The surface this binder covers has an exposed stretch of small and hydrophobic residues in beta strands, a helix alongside, and a neighboring patch rich in valine and proline. It belongs to a SnoaL-like domain-containing protein from Actinomycetes.

Target sequence: MTITDIPTELHFEVELFYARQQHLLDGGDIPGFTAAFTEDAVFAVRPAALLTGRQAIGEAMSGLVARFAADGITRHHWFGMRHLTHTADGALRVVYYAMVSHTAADGSVTREPSSVVVDELVRAGDGGLLVASRTITPDTVPG

Starting sequence of the 63-residue minibinder: MKFTKEYAEYLRVQLPELPPEEREEAERLIEKVENGEELTPEEEKRAFELHYKFVEKYMSKFV

Every structure and every effect on binding here is a computer model's judgment, not a measurement.

At the start, the binder's first and third helices lie against target residues 43 to 52, while its tail reaches target Arg75 and Pro138. Each variant is built from, and compared with, the best design so far, called the working design. Residues belong to the binder unless marked as the target's.

Q: What happens with histidine 51 to asparagine and glutamate 56 to glutamine?

A: The pair is predicted to weaken binding. In the third helix, His51 gives up a hydrogen bond to the backbone of target Leu50, and Glu56 its salt bridge with target Arg67. Both replacements only graze the surface, and either could be responsible.

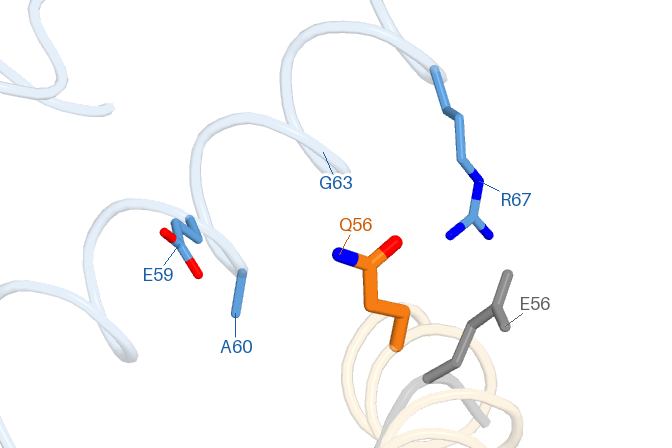
Glutamate 56 to glutamine near target Ala60 and Arg67, with the old side chain gray, the new one orange and target residues blue. In every panel, a dashed line is a polar contact in that particular model; some don't hold up in repeat predictions, and the text doesn't count them.

Q: How about methionine 1 to glycine, glutamine 14 to isoleucine and lysine 61 to proline?

A: This variant comes out ahead in the prediction and becomes the working design. Pro61 rests against target Glu112, which lysine only brushed, and backbone hydrogen bonds form from positions 60 to 62 to target Arg75 and His77. Rigid proline may organize the tail, though the other edits could contribute.

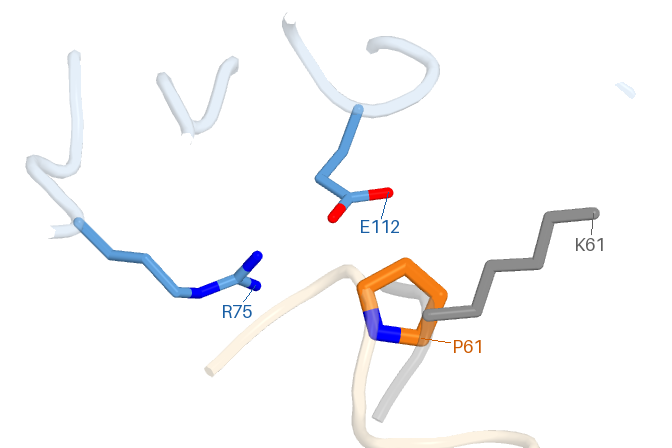
Lysine 61 to proline beside target Arg75 and Glu112.

Q: What does histidine 51 to leucine do?

A: It is computed to be favorable, and is kept. Leu51 loses the hydrogen bond to target Leu50 and hardly reaches it, but Val13 and Ile14 now meet target Ala48. Leucine may support the helix better than histidine or asparagine does.

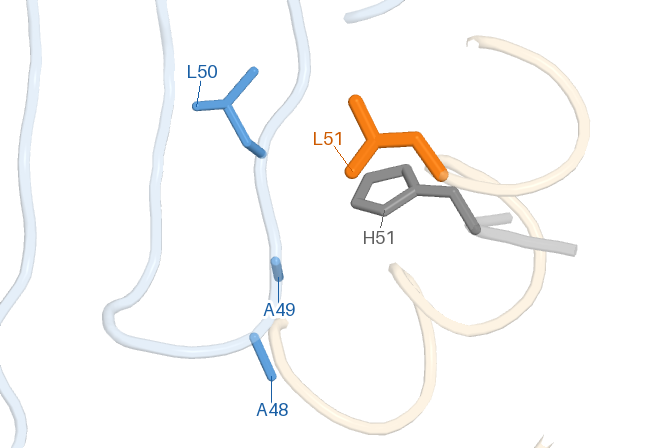
Histidine 51 to leucine near target Ala48, Ala49 and Leu50.

Q: And alanine 47 to leucine?

A: Predicted binding weakens sharply. Neither residue holds a target contact, yet contacts shift elsewhere, including the loss of Tyr52's hydrogen bond to target Thr52. The extra bulk may disturb the binder's own packing.

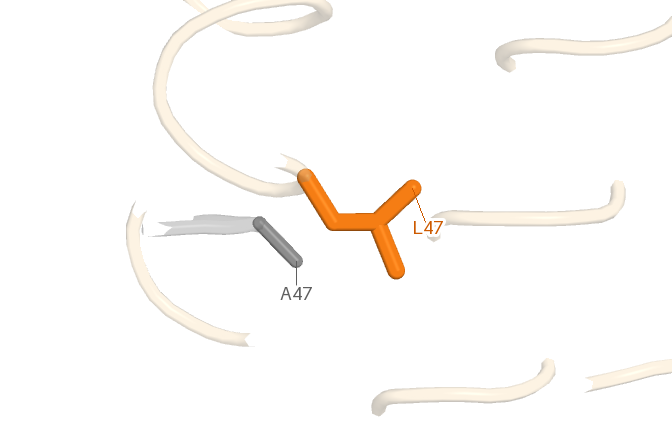
Alanine 47 to leucine, with no target residue close enough to draw.

Q: Does proline 19 to serine matter?

A: It is computed to be about neutral, so proline stays. This loop position makes no lasting contact with the target in either form.

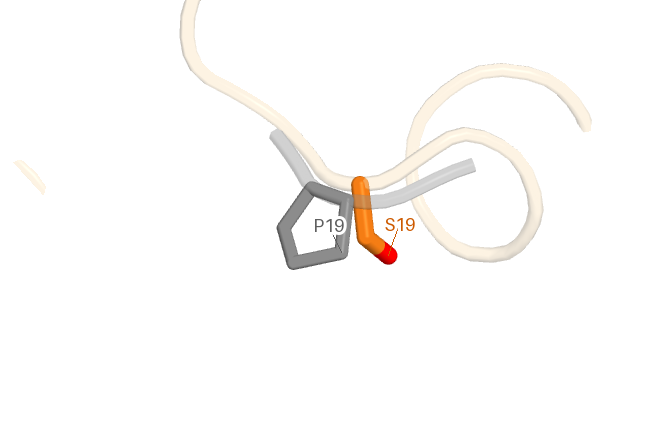
Proline 19 to serine, with no target residue nearby.

Q: What about phenylalanine 48 to asparagine with phenylalanine 62 to leucine?

A: The variant falls far behind in the prediction. Phe48 lay against target Thr52, and Phe62 among target Val45, Pro113, Ile136 and Pro138. Removing both rings plausibly costs hydrophobic contact, but the model cannot place this binder reliably.

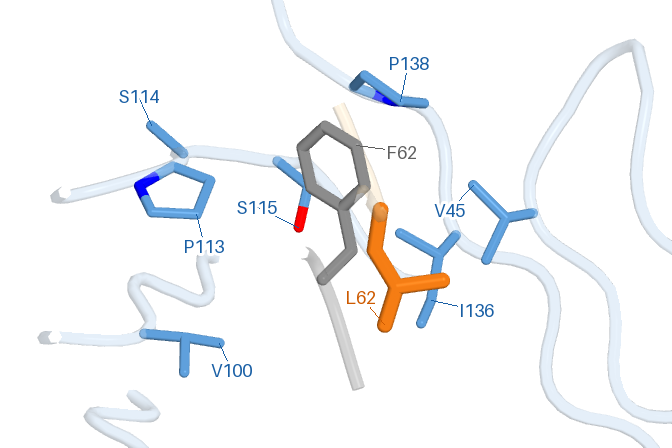
Phenylalanine 62 to leucine, overlaid on the earlier pose, among target Val45, Pro113, Ile136 and Pro138.

Q: How does valine 55 to tyrosine fare?

A: It is computed to be strongly unfavorable. Valine sits against target Ala49 and Leu51, where a large ring probably lacks room. The variant's placement is too uncertain to confirm that.

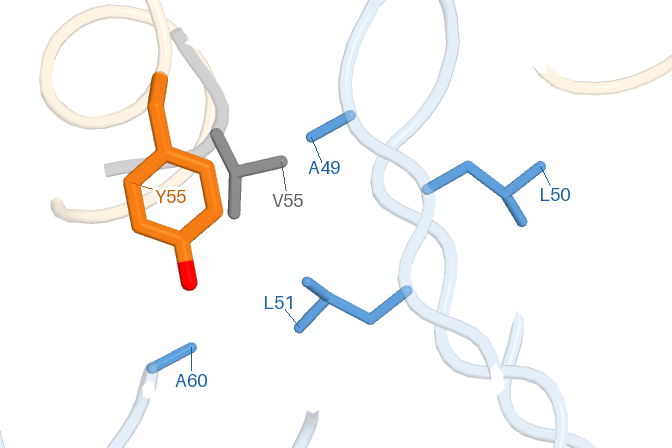
Valine 55 to tyrosine beside target Ala49, Leu51 and Ala60.

Q: What comes of tyrosine 10 to glutamate, phenylalanine 48 to tryptophan and tyrosine 52 to leucine?

A: Together they are predicted to weaken binding greatly, leaving no dependable pose. Tyr10 covered target Ala44 and Arg46 through Leu50, while Tyr52 bonded to the backbone of target Thr52. Glutamate seems a poor cover for that mostly nonpolar stretch, and leucine's side chain cannot hydrogen bond, but no edit is isolated.

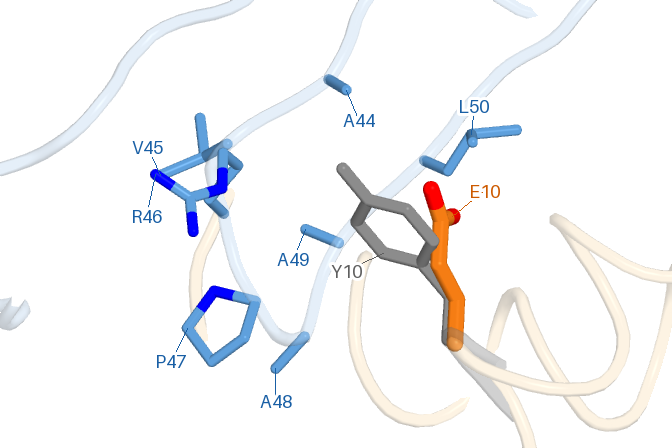
Tyrosine 10 to glutamate, overlaid on the earlier pose, along target Ala44 through Leu50.

Q: And tyrosine 10 to isoleucine, phenylalanine 62 to asparagine and valine 63 to isoleucine?

A: The prediction puts this variant far behind. Two broadly contacting rings disappear, as does the valine against target Phe43 and Met61. The rings are plausible suspects, though the pose is too unsure to show new contacts.

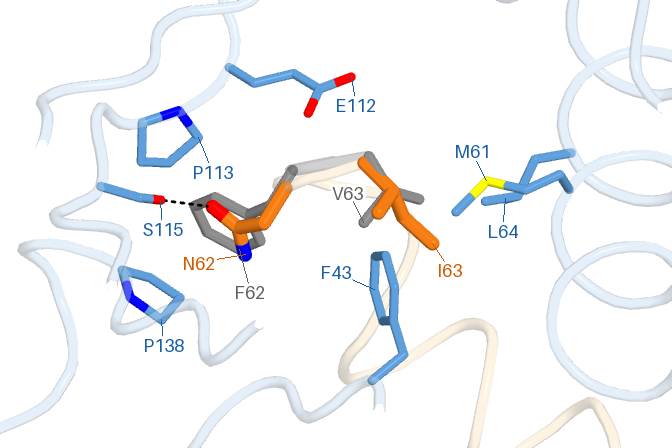
Valine 63 to isoleucine and phenylalanine 62 to asparagine near target Phe43, Met61 and Pro138.

Q: What follows from glutamate 56 to glutamine and proline 61 to arginine?

A: The computed effect is very unfavorable. A salt bridge to target Arg67 goes, while Arg61 makes one to target Glu112 and Gln56 bonds to the target helix's backbone. These new polar contacts may not repay the loss of proline's shape.

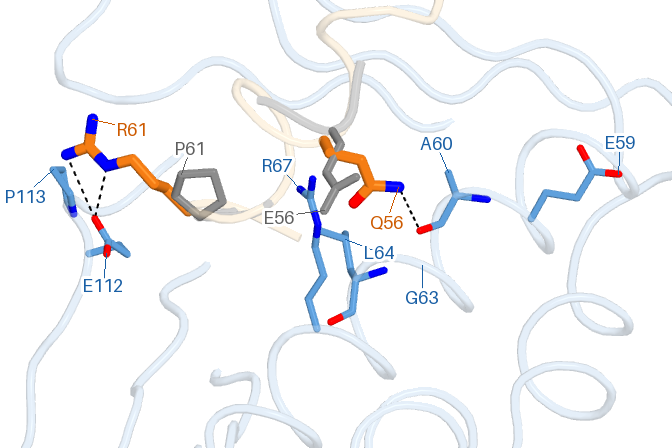
Glutamate 56 to glutamine and proline 61 to arginine near target Leu64, Arg67 and Glu112.

Q: How about serine 60 to alanine with proline 61 to phenylalanine?

A: Binding is predicted to weaken greatly. Phe61 reaches target Phe68, His102 and Arg111, but the backbone hydrogen bond to target His102 goes, and Ala60 only skims the surface serine touched. Again, proline's constraint may be missed.

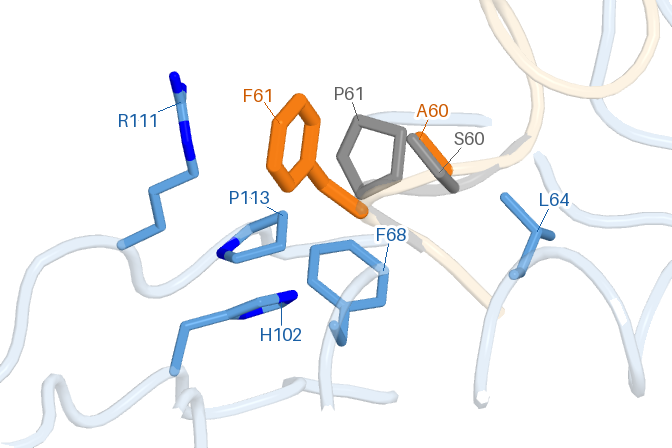
Proline 61 to phenylalanine and serine 60 to alanine near target Phe68, His102 and Arg111.

Q: What do tyrosine 7 to asparagine and glutamate 56 to leucine do?

A: They come out about level in the prediction and are not kept. Asn7 preserves the hydrogen bond to target Thr52. Leu56 trades the salt bridge for contact with target Ala60 and Leu64, suggesting the charge is replaceable.

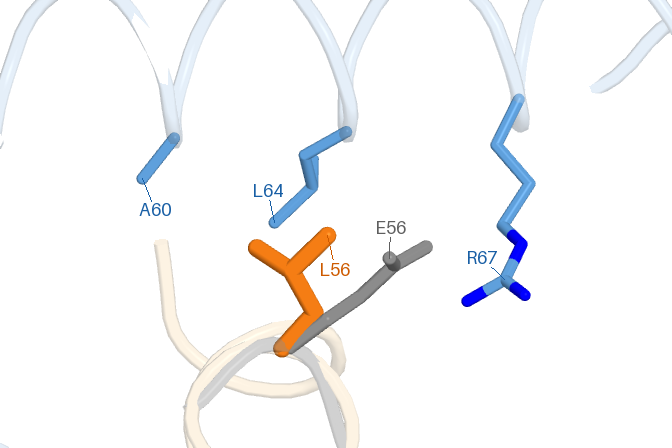
Glutamate 56 to leucine beside target Ala60, Leu64 and Arg67.

Q: What about tyrosine 7 to isoleucine, valine 13 to alanine and phenylalanine 62 to leucine?

A: This set is computed to be strongly unfavorable. Ile7 loses the hydrogen bond to target Thr52, Ala13 lets go of target Pro47, and Leu62 retains only target Pro138. Any of these losses could matter.

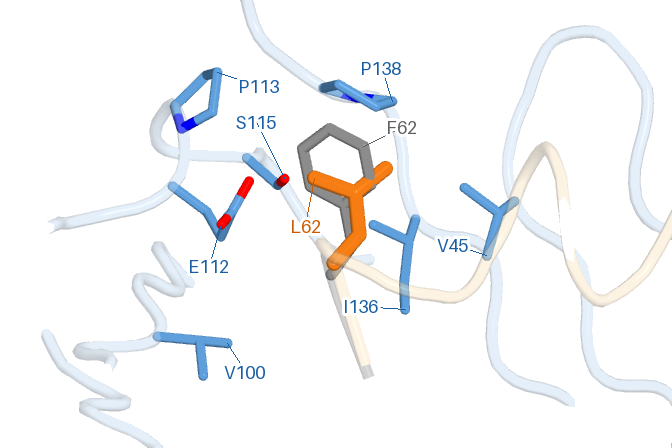
Phenylalanine 62 to leucine among target Val45, Pro113, Ile136 and Pro138.

Q: How do tyrosine 7 to histidine and isoleucine 30 to leucine fare?

A: They are predicted to strengthen binding and join the working design. His7 still touches target Leu50 and bonds to target Thr52, while position 30 stays off the interface. Ser60 and Pro61 regain backbone bonds to target Arg75, but the contacts do not reveal which edit helps.

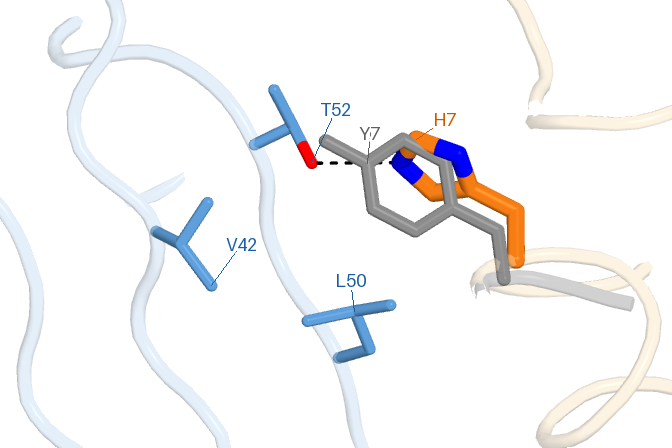
Tyrosine 7 to histidine near target Val42, Leu50 and Thr52.

Q: What does phenylalanine 62 to valine do?

A: It comes out behind in the prediction. Valine still meets target Val45, Ile136 and Pro138, but its backbone bond to target His77 goes, as does Pro61's to target Arg75. The smaller side chain probably fills this hydrophobic patch less well.

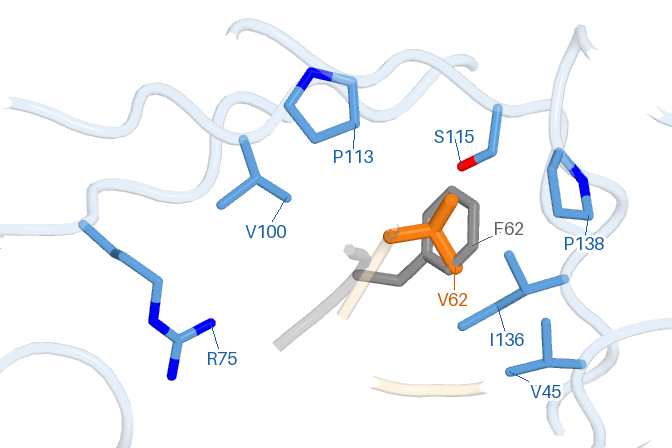
Phenylalanine 62 to valine among target Val45, Ile136 and Pro138.

Q: And glutamate 6 to lysine, glutamate 56 to glutamine and phenylalanine 62 to tyrosine?

A: Predicted binding is essentially unchanged, so the working design stands. Lys6 eases off target Leu50, and Gln56 drops the salt bridge. Tyr62 keeps phenylalanine's hydrophobic partners without the bond to target His77, hinting that the ring matters more than that bond.

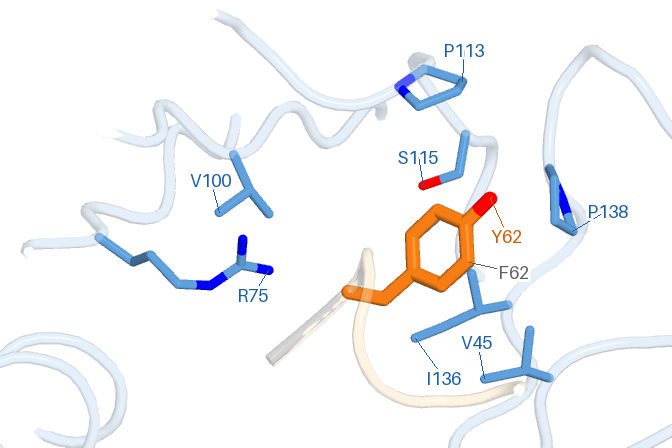
Phenylalanine 62 to tyrosine among target Val45, Ile136 and Pro138.

Q: What happens with valine 55 to methionine and valine 63 to phenylalanine?

A: The pair lands far behind in the prediction. Phe63 adds contact with target Phe43, but Met55 loses target Ala49, and Pro61 and Phe62 lose their backbone hydrogen bonds. The added bulk may displace the tail.

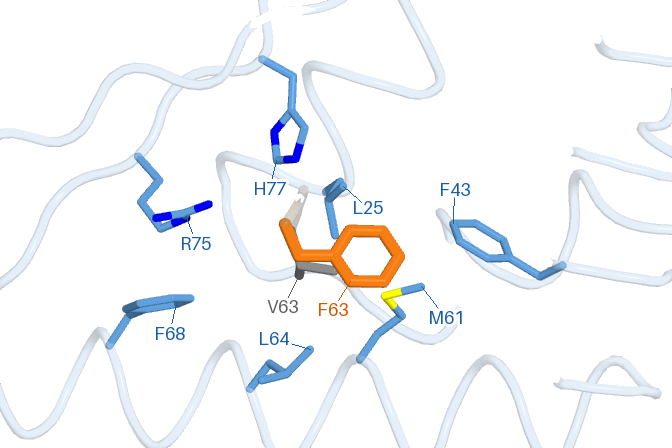
Valine 63 to phenylalanine near target Phe43, Met61, Leu64 and Arg75.

Q: How about valine 55 to leucine with proline 61 to serine?

A: These edits are computed to be very unfavorable. Leucine, like methionine, loses target Ala49, while Ser61 gives up the bond to target Arg75. Crowding at 55, a looser tail or both could explain it.

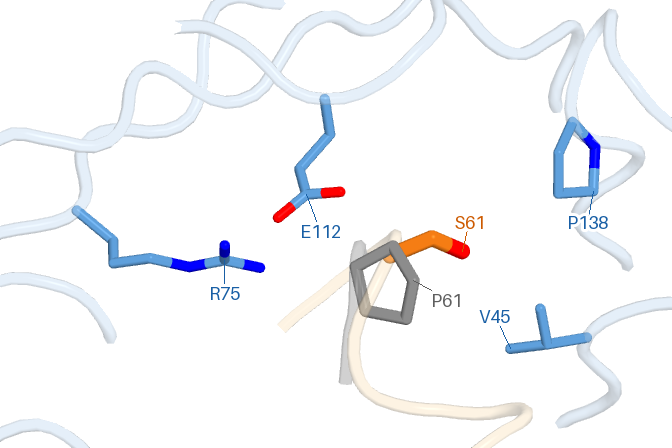
Proline 61 to serine near target Arg75, Glu112 and Pro138.

The best design overall carries Gly1, His7, Ile14, Leu30, Leu51 and Pro61. It comes out far ahead of the start in the prediction, with a confidently modelled interface.

Final sequence: GKFTKEHAEYLRVILPELPPEEREEAERLLEKVENGEELTPEEEKRAFELLYKFVEKYMSPFV

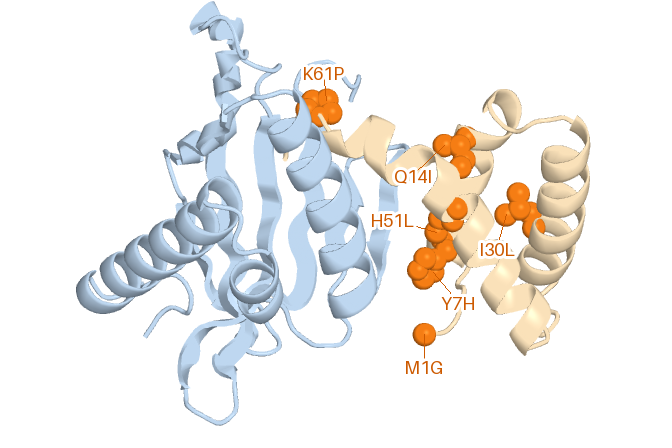
The final complex, with the target pale blue, the binder pale orange and side chains that differ from the start as orange spheres.

Against this target, the predictions favor a first helix with a broad aromatic residue at 10 and a hydrogen-bonding side chain at 7 for target Thr52. In the third helix, they favor leucine at 51 and compact valine at 55, with Tyr52 and Met59 lying against target Leu51. The charge at 56 appears optional. The tail does best with proline at 61, an aromatic ring at 62 against target Val45, Ile136 and Pro138, and a backbone placed to bond with target Arg75.

Single edits argue against leucine at 47, tyrosine at 55 and valine at 62. Combined edits suggest, less directly, avoiding other large side chains at 55 and leaving Tyr10 and Pro61 in place.